Scientist: The binder covers a mostly helical, partly hydrophobic surface of a bacterial DUF4440 domain-containing protein, along with nearby loops. The binder is an 82-residue minibinder.

Target: MNNDLNLVMLLERELLHPTTRANKQRIHALLSDDFQEVGASGQAFGKETVLAALPNESETTFSVHEMQAQQLSSDVILVTYRLEKHHAETMANSLRSSLWVRGSEHWKMRYHQGTLIR

Starting binder: SVEDLTDEELKEIIREQIEGFEFFKDAFPGFRKQFEKLIKILKEALNAEDIKKAYRGFQKEFNRVVKEYMKEDEYSLKSPNV

Structure prediction before any mutation:
Amino acid sequence: MNNDLNLVMLLERELLHPTTRANKQRIHALLSDDFQEVGASGQAFGKETVLAALPNESETTFSVHEMQAQQLSSDVILVTYRLEKHHAETMANSLRSSLWVRGSEHWKMRYHQGTLIR
Amino acid sequence: SVEDLTDEELKEIIREQIEGFEFFKDAFPGFRKQFEKLIKILKEALNAEDIKKAYRGFQKEFNRVVKEYMKEDEYSLKSPNV
């Protein structure tokens, strides 16, 4: 297993932990400046929208399943997994894809997409 | 690759990795000791006579820790406390 693949899988999981999600400066460091996310609703969001939304999260917890990482090039890694999102006694299940890119020695998330599943 | 880096370029990578692993200690407290060990190995590599050899030793231990974490994390994420 490649060290970069291992590192990126840990970074993906870190972004789901409450301590990191409460730390705007850490999130800013892990997202590329041109980061984009497409949410389950089909709307696209940039880095500024994500940073503004994270401090206002209520009690939400995440469970990660079946995470895989593929090296697409020396500087691009694809991560995929199934996410269980728990909030207010409800659960949403989604498939997630993230592209991580390495610019100048740091891996940063360039793109994230979630698709709700039953 | 590591072989294509100067010793000073590798040292800068190591310093940045130490900073990142400090975040991992807080984000993954069940593996705090494992990440503390990895940070210690990286700090010792900065002072090693053969830094590339020391870094390859770090890479092996890091891969071992991640394999262990992925097994334990799947178990922990299924617990009622998640």
């Amino acid at each position: 297993m490649n060290n970069d693949l291992n590192l990126v899988m840990l970074l993906e999981r870190e972004l789901l932990h409450p301590t990191t999600r409460a730390n705007k400066q850490r999130i800013h460091a892990l997202l590329s400046d041109d980061f984009q996310e497409v949410g389950a609703s089909g709307q696209a969001f940039g880095k500024e929208t994500v940073l503004a939304a994270l401090p206002n999260e209520s009690e939400t917890t995440f469970s990660v399943h079946e995470m895989q990482a593929q090296q697409l090039s020396s500087d691009v890694i694809l991560v995929t997994y199934r996410l269980e999102k728990h909030h207010a006694e409800t659960m949403a299940n989604s498939l997630r894809s993230s592209l991580w890119v390495r610019g100048s020695e740091h891996w940063k998330m360039r793109y994230h997409q979630g698709t709700l599943i039953r | 690759s590591v072989e294509d880096l100067t010793d000073e370029e590798l040292k800068e990578i190591i310093r940045e990795q130490i900073e990142g692993f400090e975040f991992f200690k807080d984000a993954f407290p069940g593996f705090r000791k494992q990440f503390e060990k990895l940070i210690k190995i990286l700090k010792e590599a900065l002072n090693a006579e053969d830094i590339k050899k020391a870094y390859r030793g770090f890479q092996k231990e890091f891969n071992r820790v991640v394999k262990e974490y992925m097994k334990e994390d799947e178990y922990s994420l299924k617990s009622p406390n998640v």

Colleague: All the structures and outcomes here are computed predictions, with no assay behind them.

Scientist: The first candidate is G20Y, in binder helix 1. The glycine only grazes target R26.

Colleague: The modelled interface improves, and this becomes the parent sequence. Y20 lies against target L7, L11 and H106 and hydrogen-bonds to the W107 backbone. Filling that space apparently outweighs losing hydrogen bonds from binder Q59 and N63 to target N3.

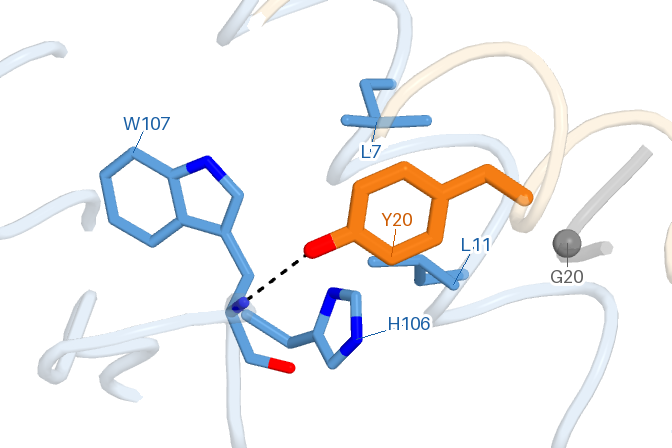
G20Y beside target L7, L11, H106 and W107, with the old side chain gray, the new orange and the target blue. These views use one predicted model apiece and draw its polar contacts as dashes; the discussion ignores those that don't recur across predictions.

Scientist: What about Y20F with A27G? Y20 makes those contacts, and the A27 backbone hydrogen-bonds to target H17.

Colleague: The modelled interface deteriorates sharply, leaving no reliable binding mode. Phenylalanine lacks the hydrogen-bonding hydroxyl, and glycine may loosen the helix; either could be responsible.

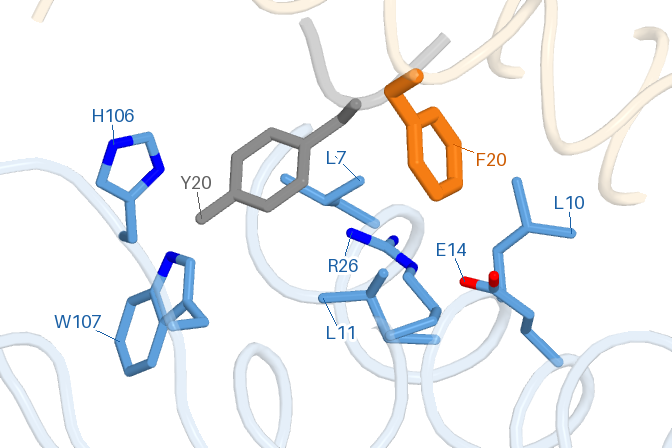
Y20F near target L7, L11, H106 and W107.

Scientist: And F62R in helix 3, where the ring contacts target N3, N6 and L10?

Colleague: It is computed to be strongly unfavorable, and the binder cannot be placed with confidence. A charge probably suits this leucine-lined site poorly.

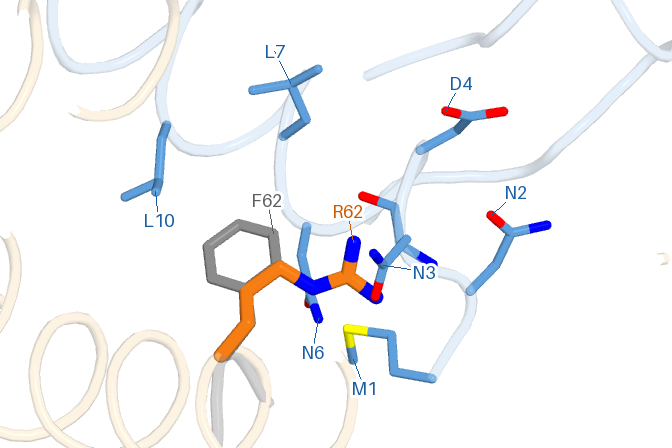
F62R, laid onto the earlier pose, near target N3, N6, L7 and L10.

Scientist: Take F23E, F24N and M70A. F23 meets target R26; F24 covers target L7, L10, L11 and E14; M70 touches target M9 and R13.

Colleague: Together they are computed to be highly unfavorable. No dependable complex emerges, plausibly because so much hydrophobic surface disappears at once.

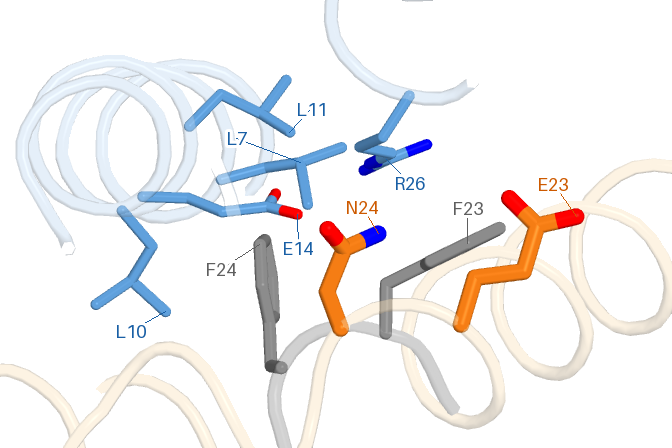
F24N and F23E, laid onto the earlier pose, near target L7, L10, L11, E14 and R26.

Scientist: How about E16I with P80G? E16 rests against target H106, while P80, in the tail, has no lasting contact.

Colleague: The pair is computed to be favorable and is carried forward. I16 reaches target E105 as well as H106, binder V66 picks up target L10, and G80 stays free. Removing an acid near E105 may help, though the two substitutions aren't separated.

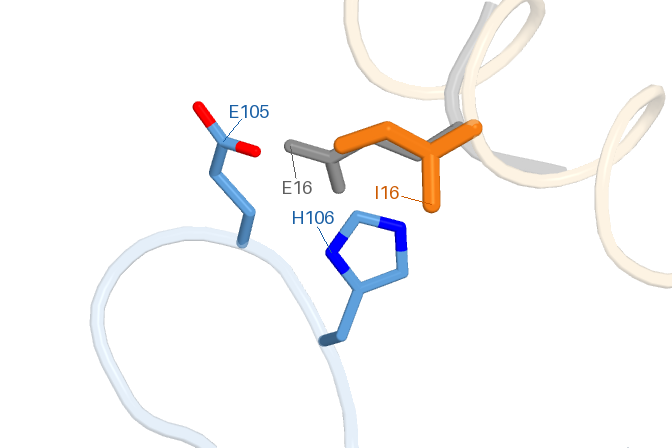
E16I beside target E105 and H106.

Scientist: Next come Y75E, S76I and V82Q, near the binder's C-terminus. None of the old residues consistently touches the target.

Colleague: The modelled interface is essentially unchanged, so the parent sequence stays. The new side chains make no lasting contact either, which likely explains it.

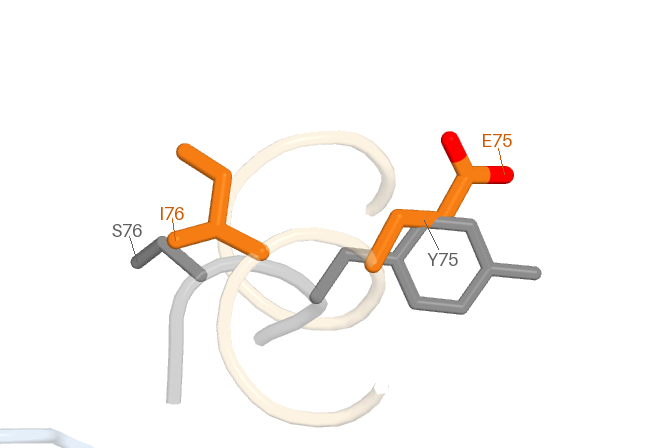
S76I and Y75E, with no target residue near enough to draw.

Scientist: What of F23V with F62Y? F23 touches target R26, and F62 now meets target N3, N6, L7 and L10.

Colleague: The modelled interface deteriorates severely. V23 still reaches R26. Y62 hydrogen-bonds to the L7 backbone but loses L10, while binder V66 lets go of L10 and binder L77 of target H65. The hydroxyl may disrupt packing around L10, although the smaller valine could contribute.

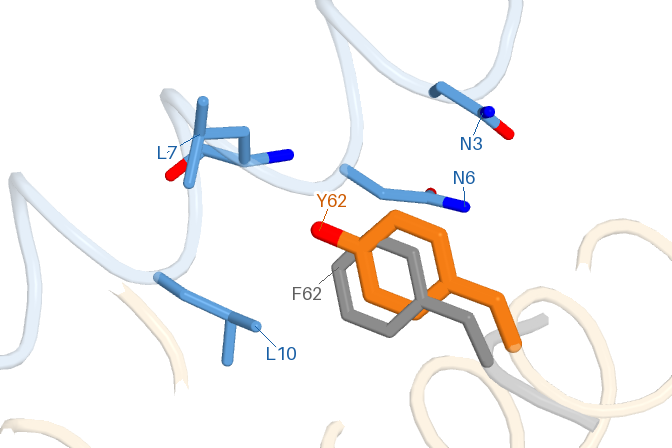
F62Y among target N3, N6, L7 and L10.

Scientist: And L77T? This tail leucine lies against target strand residues S63 and H65.

Colleague: It is computed to be about neutral and isn't kept. Threonine retains only H65, suggesting that the S63 contact matters little.

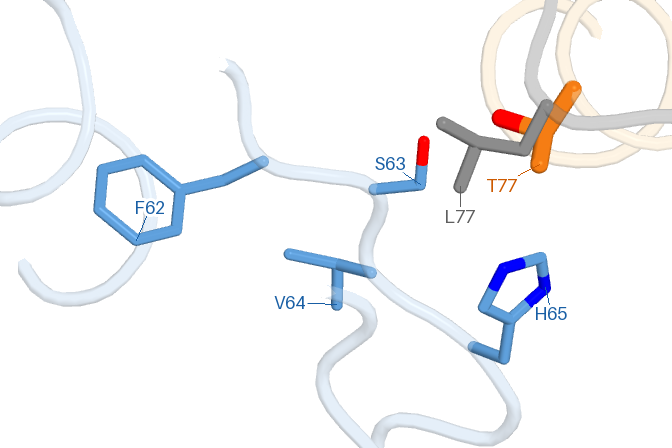
L77T near target S63, V64 and H65.

Scientist: Consider E12K, N63D and D73N. E12 sits near the like-charged target E105, N63 brushes target M1 and N6, and D73 forms a salt bridge with target R13.

Colleague: The modelled interface improves, and all three join the parent sequence. D63 hydrogen-bonds to N6, while K12 just skims E105 and N73 just skims R13. Relieved repulsion and the new hydrogen bond may together outweigh the lost salt bridge.

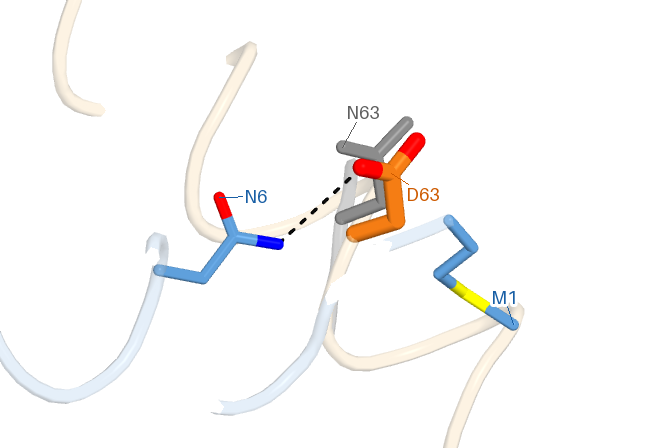
N63D beside target M1 and N6.

Scientist: What about E74N with L77T? E74 has no regular partner, and L77 touches target S63.

Colleague: There is little change in the modelled interface, and neither is retained. Both new residues graze target E66, and T77 also target R82, probably too lightly to matter.

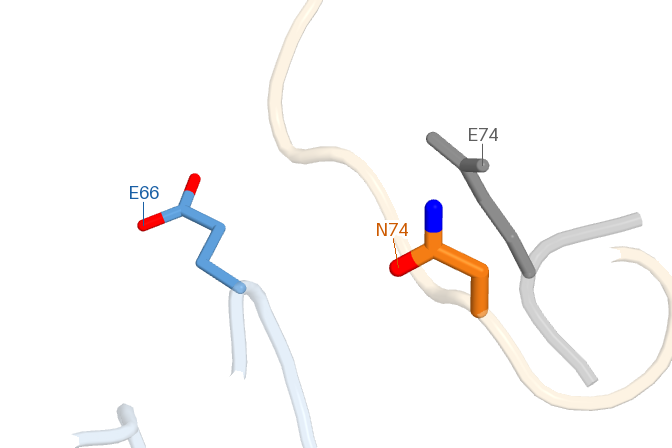
E74N near target E66.

Scientist: Now I16A, F23H and F24L. I16 contacts target E105 and H106, F23 target R26, and F24 the target's leucine patch and E14.

Colleague: That combination is computed to be unfavorable. A16 and H23 keep their partners, but L24 loses L7 and L11. Binder F28 also releases target L10, and hydrogen bonds from binder Y55 to target N3 and binder D63 to target N6 vanish. Smaller side chains may fill the interface less well.

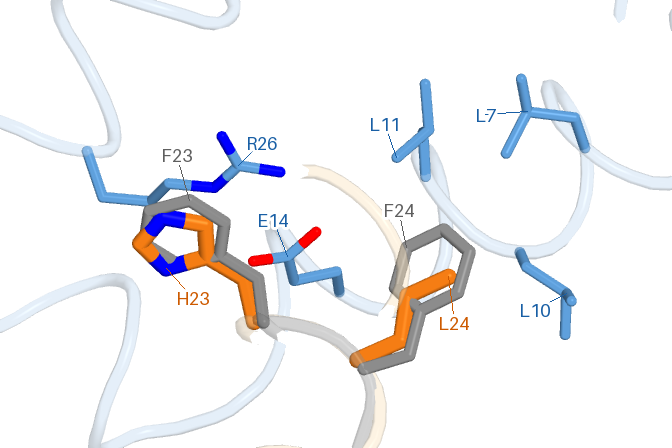
F24L and F23H near target L7, L10, L11, E14 and R26.

Scientist: And Q17W with K78L? Q17 only brushes target N3, and K78 holds no steady contact.

Colleague: The modelled interface improves, giving a new parent sequence. W17 settles against target N3 and L7, while L78 stays unengaged. Binder Q59 replaces binder Y55 in hydrogen-bonding to N3, and binder K60 reaches target M1. Tryptophan's broad ring is the likelier cause, though it isn't tried alone.

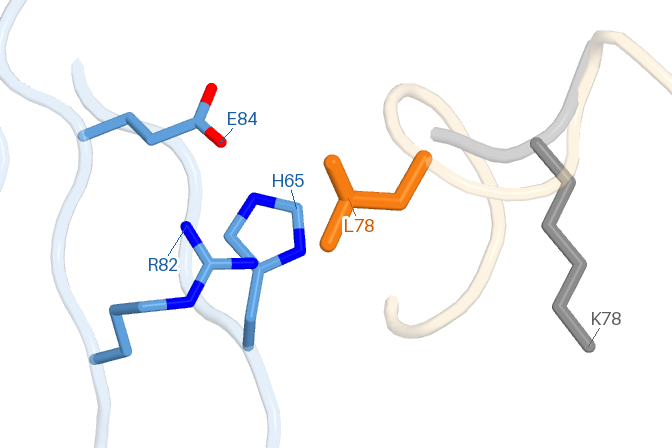
K78L, with the old binder laid onto the new pose, near target H65, R82 and E84.

Scientist: How do F24I and F35R fare? F24 spans target L7, L10, L11 and E14, and F35, in helix 2, touches target L10.

Colleague: They are computed to be very unfavorable. I24 keeps only E14, and R35 loses the target. Binder F31 and M70 move onto L10, among other shifts, but apparently cannot replace the two rings.

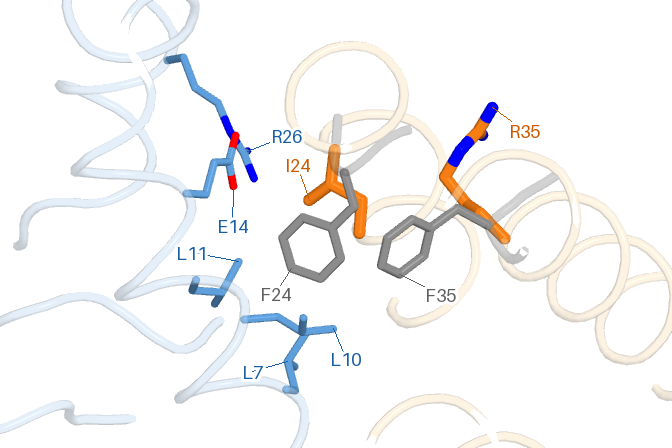
F24I and F35R near target L7, L10, L11, E14 and R26.

Scientist: Then A27D, P29L and L78A? The A27 backbone bonds to target H17, P29 grazes it, and L78 has no lasting partner.

Colleague: The modelled interface deteriorates. D27 loses the hydrogen bond, L29 skims target L10 and R13, and A78 skims target T61, F62 and S63. The lost bond may be the cost, or the loss of proline's stiffness in the loop.

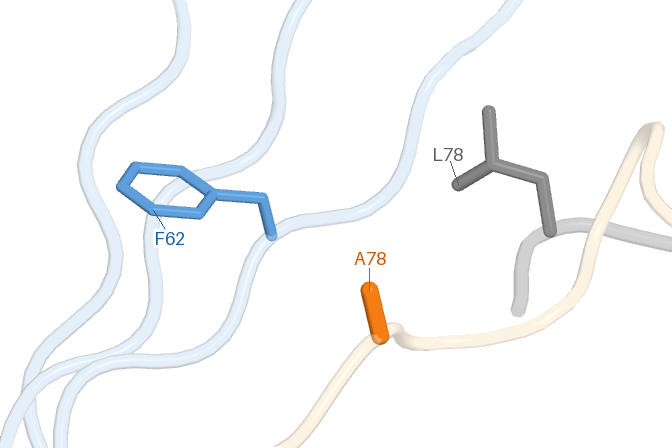
L78A, with the old binder laid onto the new pose, near target F62.

Scientist: What if F23H and F24L come with L78A? F23 meets target R26, F24 the target leucines and E14, and L78 nothing consistently.

Colleague: This candidate is computed to be roughly neutral, so the parent sequence stands. H23 keeps R26, L24 again loses L7 and L11, and A78 brushes target H17 and P18. Other contacts shift both ways. Binder I16 and W17, absent when this pair appeared earlier, may cushion the loss, but the contacts don't settle it.

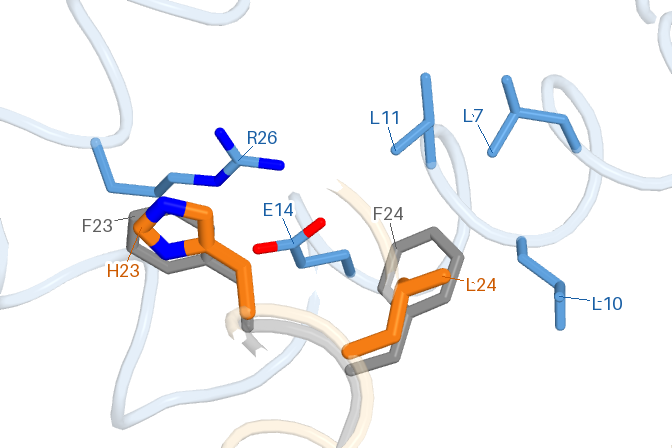
F24L and F23H beside target L7, L10, L11, E14 and R26.

Scientist: And F24N by itself, replacing the ring over target L7, L10, L11 and E14?

Colleague: It is computed to be strongly unfavorable, with no trustworthy placement of the binder. A small polar amide presumably cannot cover those leucines, which could also account for the earlier candidate containing F24N.

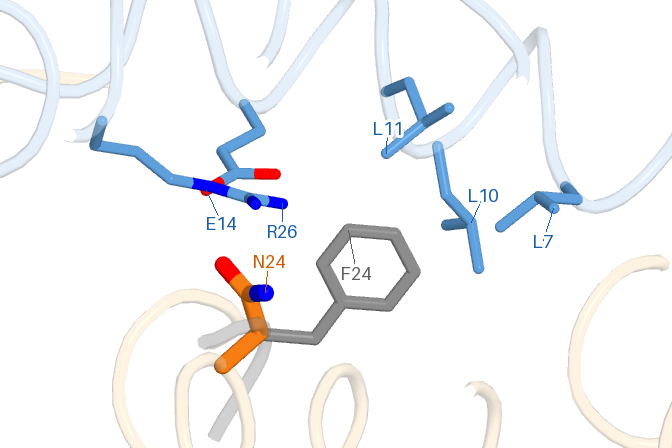
F24N near target L7, L10, L11, E14 and R26.

Scientist: Which design comes out best overall?

Colleague: The one carrying E12K, E16I, Q17W, G20Y, N63D, D73N, K78L and P80G. Its modelled interface is confident and greatly improved over the start.

Final binder: SVEDLTDEELKKIIRIWIEYFEFFKDAFPGFRKQFEKLIKILKEALNAEDIKKAYRGFQKEFDRVVKEYMKENEYSLLSGNV

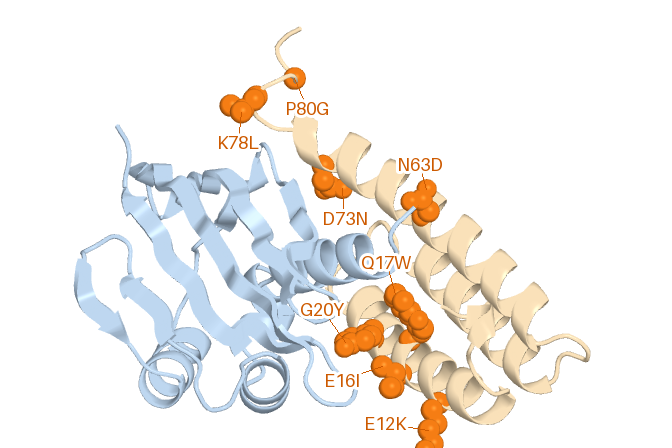
The final complex, with the target pale blue, the binder pale orange and side chains that differ from the start as orange spheres.

Scientist: So what does this target want from a binder?

Colleague: The predictions favor large hydrophobic side chains over target L7, L10 and L11: phenylalanine at binder positions 24 and 62, supported by F28 and F35, and tyrosine at 20, which also bonds to the target W107 backbone. Leucine at 24 is tolerated in one setting only. Around the rim, the favored binder has W17 on target L7, nonacidic residues at 12 and 16 near target E105, and hydrogen bonds from binder A27, Q59 and D63 to target H17, N3 and N6, though most of that evidence comes from combined substitutions. The binder's tail appears permissive. The predictions argue against disturbing position 27 together with its neighbors, and above all against polar or charged replacements for the rings facing the target's leucines.